Interviewer: The starting design is an antibody Fv against a peptidyl-prolyl cis-trans isomerase.

Target: MAGRVEAGAVVTIAYELRDADGALLDDEGASVAYLHGGHGGLFPKVEAALEGAGVGHELTLTLEPEDAFGDYDATLLRVESRDAFPEVLTEGMRFEGVPGDETQEGDGRIYTVTGIADEQVVVDGNHPLAGERLWFRCRVTDVRPATADEIRHGHAHGEHAPEDEAQDVDDDRR

Starting design: VH: QVQLKQSDAELVKPGASVKISCKASGYDDDLYLMHWVKQKPEQGLDWIGYIDAGWDSIKYNEKFKDKVTLTADKSSSTASMHLNSLTSEDSAVYFCKREYSGDDYWGQGTTLTVSS VL: DILMTQSHKFMSTSVGDRVSITCKASQDVFNDVAWYQQKPGRSPKVLIYSASKRYTGVPDRFTGSGSGTDFTLTISNVQSEDLTDYFCQQDFDNTITFGVGTKLELK

Computed backbone of the complex, before any changes:
């Protein structure tokens, strides 16, 4: 039952993920199961730090943008005409694509309103955590061999597994 | 601003025990770890361990596990390091340090002299 | 334990020169390396964190590079105030190991 974290294991962790201001990004008591071995279920730096660990192991890491959601891309910050946006507009509203850009090929991104002025609106197509330094800590609560189905599918199943298609690769912009 | 203020220098006899304290001010969360570091003049910096008040966890460098006990008192924002069975090898400057919001903070250091 | 090896205890240079101080980790530490400057009687002061990122207020002449196991601190246009001690540090998994330090001296 209690194995070691290695490729082909499903590992369950209790964890905290916080932003630079100390705000908790997932619910208190968050837990996840992932398939170890570079399948994308967890940040690679975290997987590397967990290699060889047993149940009860604790770790804490700082995740720079390159370890997490990537650098902020200033080219995804757009200033657009206010006229292209709904009459009722608030910071934090989200749009698929850039409403005022009739010539843009769709890039498939979600843009968030970050500034509103009389004639202009600022929208940002970055992941909300792009460019952010994150603080991560966890405790290993279970380690088991993956099933043949889990290996074939490349991700963990069952309790604590992220079952929605949002196996977190999921929501990239939410 | 975060500041780490350590207790005053100590002159003690071999075999005694001592407590070195580190009082934090300018922050109010338990997100960050408090580390302790030893520095002898002719030797570099040696990491002693950390205490994480948020998860009630402590980790020691194996080299120091029988020498040092780390504690923290959140009500006074003070972390402490207790050293036992002192010998001349324990004479050093001891620092507390932590990160907060991407910034690196060190105490001013506490000089411990163990002399007969 | 992850060892951090600085191969030179002392290095000689002149004001205005370019000098590089190296540090090698005994295993992959990703980008979890910092460089510290320490003047006599003072606490260490961080110059570089995450291998290559300059800490706030640190002059542009200080540059960090490397990843994995091989790391370098470069000081361009050395100033007289730079003639002091430098340590590398890893903190992968919040365990800390320091290099033994390199004292930069006037040639």

How does it sit?

Designer: Numbering runs sequentially along each chain; binder residues carry VH or VL, and the rest are the target's. VH Trp55 lies against strand residues Tyr15, Glu16 and Arg137 to Arg139, and VH Asp52 pairs with Arg137. VL Phe30 and VL Phe92 cover the helix around Ala48, while VL Asp32 pairs with Lys45, and VL Lys53 with Glu64 and Glu66. All structures and outcomes here are predictions, and real binding may differ.

Interviewer: True or false: VL N94G weakens binding.

Designer: False, it is predicted to bind more strongly. In CDR-L3, VL Asn94 rests on Thr60 and hydrogen-bonds to its backbone. Glycine makes a backbone-to-backbone bond instead, perhaps because losing the side chain lets the loop settle against the strand. VH Tyr32 also gains contact with Trp135. This becomes the working design.

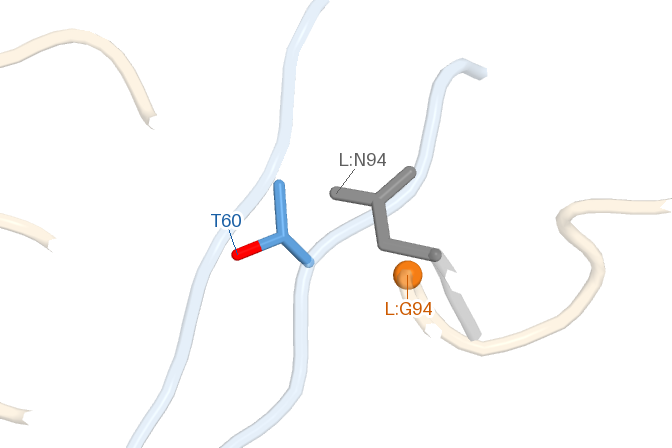
VL N94G beside Thr60, with the old side chain gray, the new residue orange and the target blue. Each close-up shows one of several predicted models, with close polar atoms joined by dashes; the text counts only contacts that most of the models share.

Interviewer: Would VH S101A with VL K53R hurt the grip?

Designer: No, the predicted grip improves. In CDR-H3, alanine gives up serine's hydrogen bond to the Ala20 backbone and only grazes the target. In CDR-L2, arginine keeps the salt bridges to Glu64 and Glu66, though it nears the similarly charged Arg133. Elsewhere, VH Tyr50 bonds to Glu58 and VL Tyr49 to Arg133, while VL Gly94 loses its backbone bond and VH Glu99 its salt bridge to Arg133. Neither mutation can take sole credit, and both carry forward.

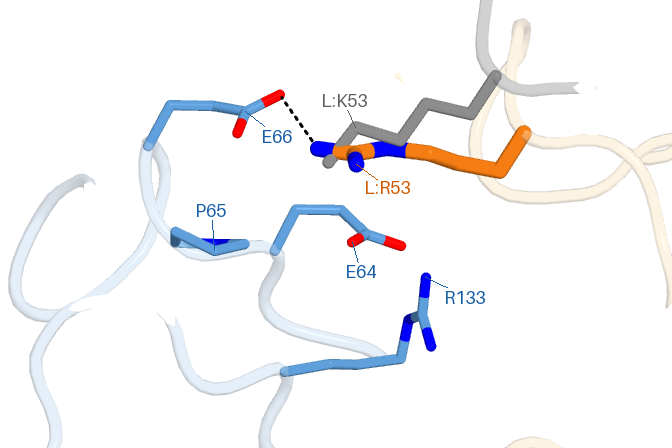
VL K53R with Glu64, Pro65, Glu66 and Arg133.

Interviewer: Rank VH A101P plus VL G94N against the working design.

Designer: The working design is predicted to bind more strongly. Proline adds packing on Arg18, Gly22 and Trp135, and asparagine bonds to Thr60. But VH Trp55 loses Tyr15, and VL Asp93 loses its backbone bond to His57. Either mutation could be responsible, and neither stays.

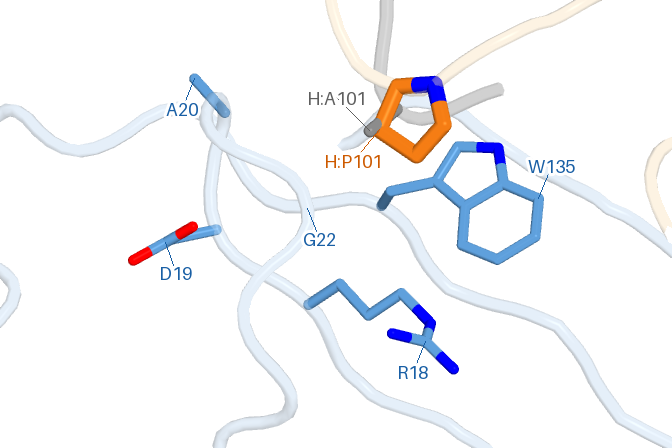
VH A101P with Arg18, Asp19, Ala20, Gly22 and Trp135.

Interviewer: In deciding what to keep, should we expect VL D32N to bind worse?

Designer: No, about the same. By now VL Asp32, in CDR-L1, only brushes Lys45 and Leu61. Asparagine hydrogen-bonds to Lys45 but removes a negative charge near it, so the effects may cancel. We keep aspartate.

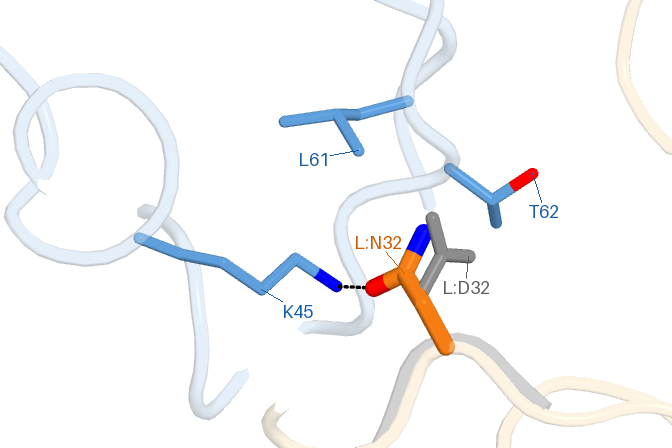
VL D32N with Lys45, Leu61 and Thr62.

Interviewer: True or false: VH S57R makes a weaker binder.

Designer: True, far weaker in the prediction. VH Ser57, in CDR-H2, hydrogen-bonds to Glu58. With arginine, no reliable placement emerges, so there are no contacts to read. A long, positive side chain may fit poorly near Arg137 and Arg139. Serine stays.

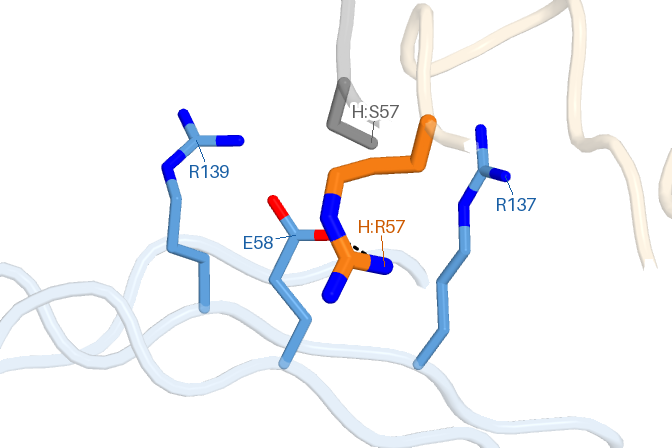
VH S57R with Glu58, Arg137 and Arg139.

Interviewer: Would VH Y50F loosen the hold?

Designer: Yes, predicted binding weakens. Phenylalanine keeps the CDR-H2 ring but lacks the hydroxyl that bonds to Glu58, and it hardly meets that residue. This suggests the hydrogen bond matters, and tyrosine stays.

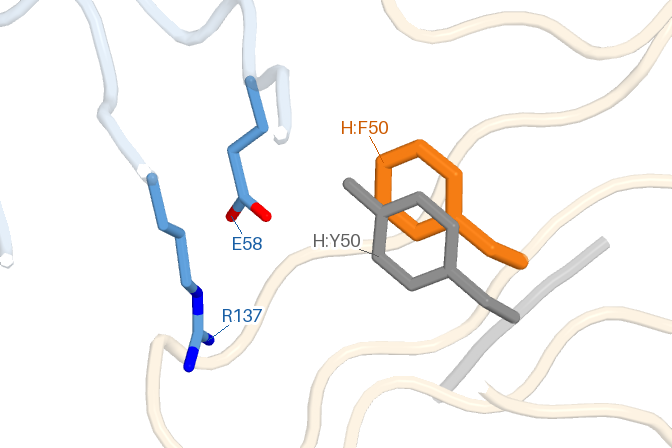
VH Y50F with Glu58 and Arg137.

Interviewer: Which binds more strongly, VH Y50S or the working design?

Designer: The working design, by prediction. Serine has a hydroxyl but makes no consistent target contact. VH Trp55 and VH Lys59 pick up Glu58, while the Tyr15 and His57 contacts disappear. Tyrosine apparently supplies both the hydroxyl and the reach, so we keep it.

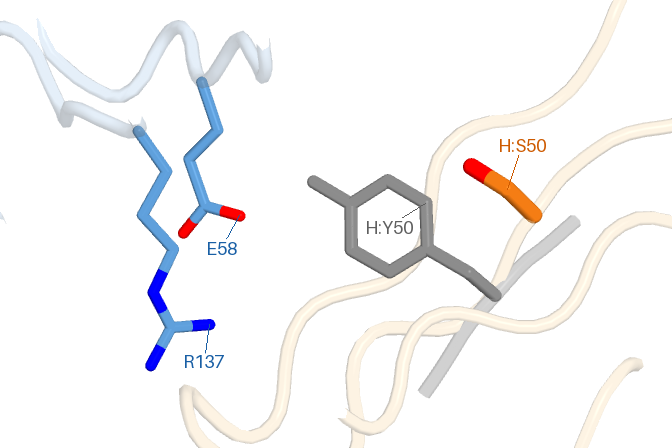
VH Y50S with Glu58 and Arg137.

Interviewer: Should a candidate with VH W55F and VH A101K bind worse?

Designer: Yes, it is expected to be far worse. One mutation shrinks the CDR-H2 ring that spans the strands and bonds to Glu16. The other puts a long, charged side chain where alanine skims Ala20 and Trp135. The complex has no dependable arrangement, and this candidate alone cannot separate the two. It is dropped.

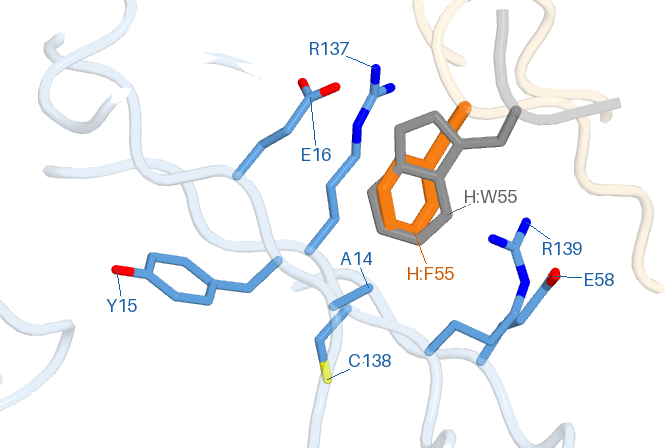
VH W55F with Ala14, Tyr15, Glu16, Glu58 and Arg137 to Arg139.

Interviewer: True or false: VH L33F weakens binding.

Designer: True, the predicted loss is large. In CDR-H1, leucine nestles against Thr60 and Arg137. Phenylalanine keeps only Thr60, and the bonds from VH Tyr50 to Glu58 and VL Asp93 to His57 vanish. The rigid ring probably crowds this spot, so leucine remains.

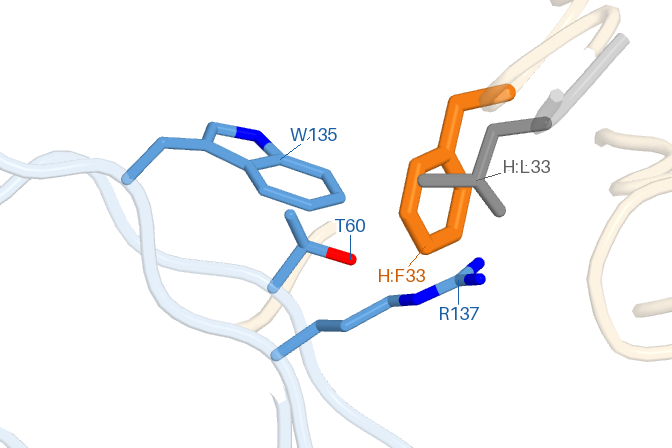
VH L33F with Thr60, Trp135 and Arg137.

Interviewer: Would VL G94R hurt the grip?

Designer: Yes, the modelled grip weakens. Glycine lightly touches Glu58 and Leu59, whereas arginine presses on Thr60 and the binder shifts. Neighboring VL residues gain contacts, but VH Tyr50 loses Glu58, and VH Trp55 loses Tyr15 and its backbone bond to Arg139. Making room for arginine seems costly to VH. Glycine stays.

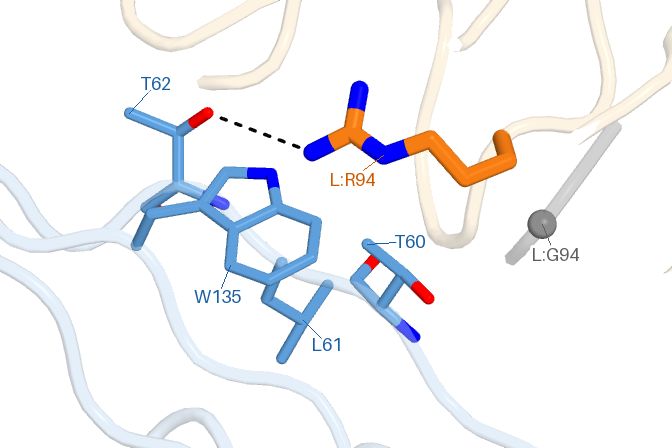
VL G94R with Thr60, Leu61, Thr62 and Trp135, the old binder laid onto the new pose.

Interviewer: Rank VH W55F alone against the working design.

Designer: They look equivalent in predicted strength. Phenylalanine gives up Tyr15 and Glu16 but picks up Ala14 and Glu58. It still covers Arg137 to Arg139 and keeps the backbone bond to Arg139, so either ring seems to serve. That implicates VH A101K, alone or in combination, in the earlier pair's large loss. Tryptophan stays.

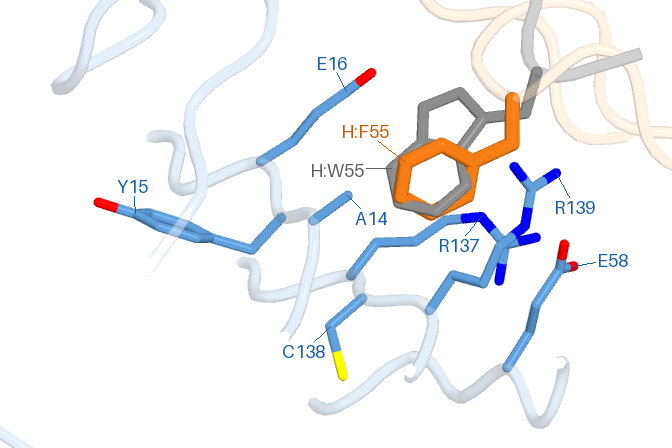
VH W55F with Ala14, Tyr15, Glu16, Glu58 and Arg137 to Arg139.

Interviewer: Should we expect VL D32E to bind worse?

Designer: No, it should bind better. Where aspartate makes only glancing contact, glutamate lies against Lys45 and Leu61, forms a salt bridge with Lys45 and bonds to the Thr62 backbone. VH Ala101 also settles onto Trp135. Since asparagine changes little, the likely advantage is extra reach with the charge retained. This becomes the working design.

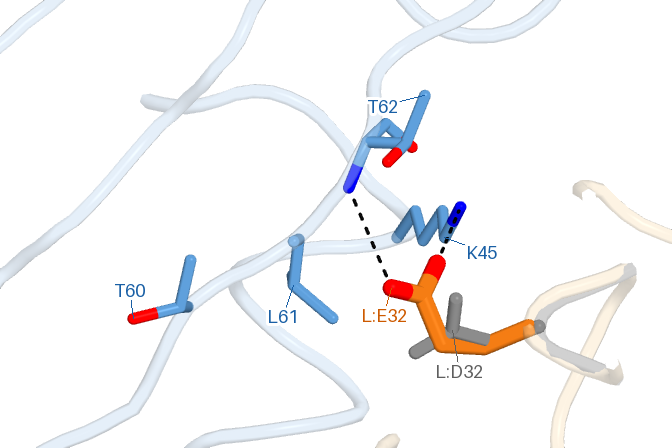
VL D32E with Lys45, Thr60, Leu61 and Thr62.

Interviewer: True or false: on this background, VL G94R weakens binding.

Designer: True, and the computed drop is large. Arginine goes well beyond glycine's light touch, lying along Glu58 to Thr60, with a salt bridge to Glu58 and a hydrogen bond to Thr60. Yet VH Tyr50 again loses Glu58, VH Trp55 loses Tyr15, and VH Leu33 loses Arg137. The new contacts apparently cannot repay that disruption, so glycine remains.

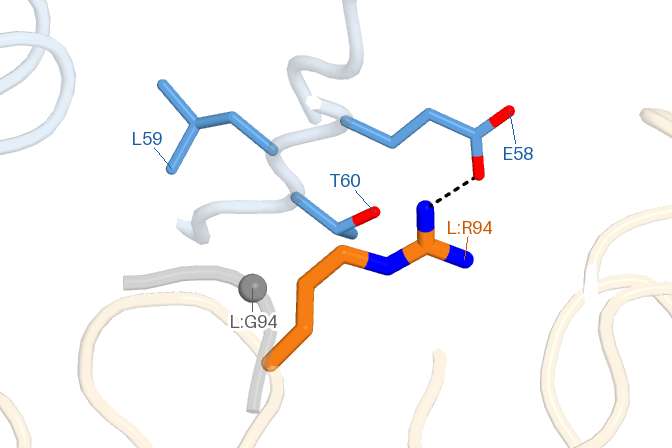
VL G94R with Glu58, Leu59 and Thr60.

Interviewer: Would VH W55F with VL D93N hurt binding?

Designer: No, predicted binding holds steady. Phenylalanine again trades Tyr15 and Glu16 for Ala14. In CDR-L3, asparagine keeps the His57 bond, which comes from the binder's backbone and so need not depend on the side chain's charge. Neither mutation is adopted.

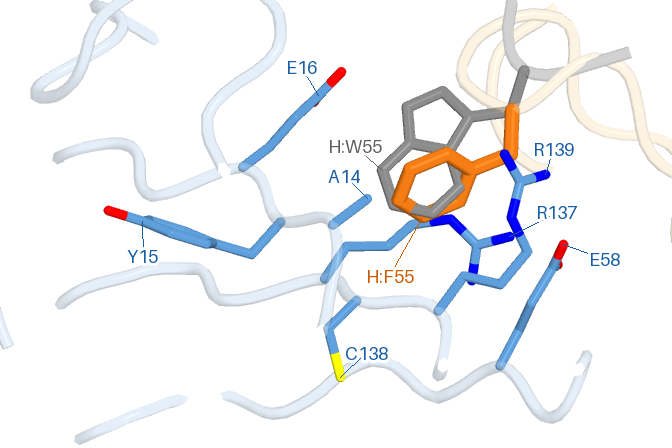
VH W55F with Ala14, Tyr15, Glu16, Glu58 and Arg137 to Arg139.

Interviewer: Which design is best overall?

Designer: The one carrying VH S101A and VL D32E, K53R and N94G. It is predicted to bind far better than the start, with a confidently modelled interface.

Final design: VH: QVQLKQSDAELVKPGASVKISCKASGYDDDLYLMHWVKQKPEQGLDWIGYIDAGWDSIKYNEKFKDKVTLTADKSSSTASMHLNSLTSEDSAVYFCKREYAGDDYWGQGTTLTVSS VL: DILMTQSHKFMSTSVGDRVSITCKASQDVFNEVAWYQQKPGRSPKVLIYSASRRYTGVPDRFTGSGSGTDFTLTISNVQSEDLTDYFCQQDFDGTITFGVGTKLELK

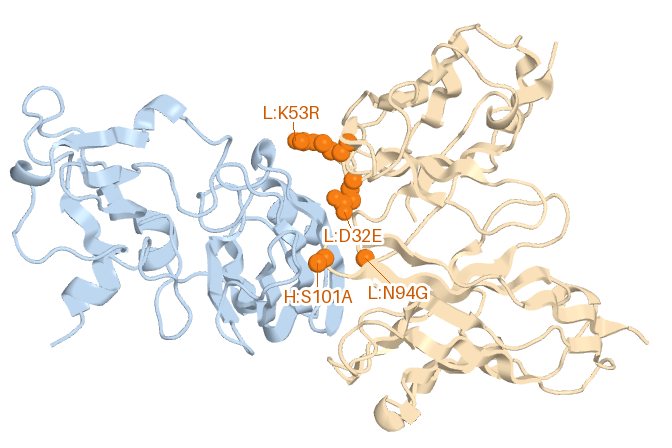
The whole final complex, with the target pale blue, the binder pale orange and side chains that differ from the start as orange spheres.

Interviewer: What does this target want from a binder?

Designer: Along the strands, the predictions favor an aromatic ring at VH 55, leucine at VH 33, and VH Tyr50 and VH Ser57 bonding to Glu58. Around the helices, they favor glutamate at VL 32 reaching Lys45. Every improved design also keeps VH Asp52 for Arg137, VL Phe30 and VL Phe92 for the patch around Ala48, and a positive residue at VL 53 for Glu64 and Glu66.

They favor glycine at VL 94 and, less certainly, a small residue at VH 101. Avoid arginine at VL 94 or VH 57 and phenylalanine at VH 33. Be wary of any new contact that costs the bond between VH Tyr50 and Glu58, since its loss repeatedly accompanies weaker predicted binding.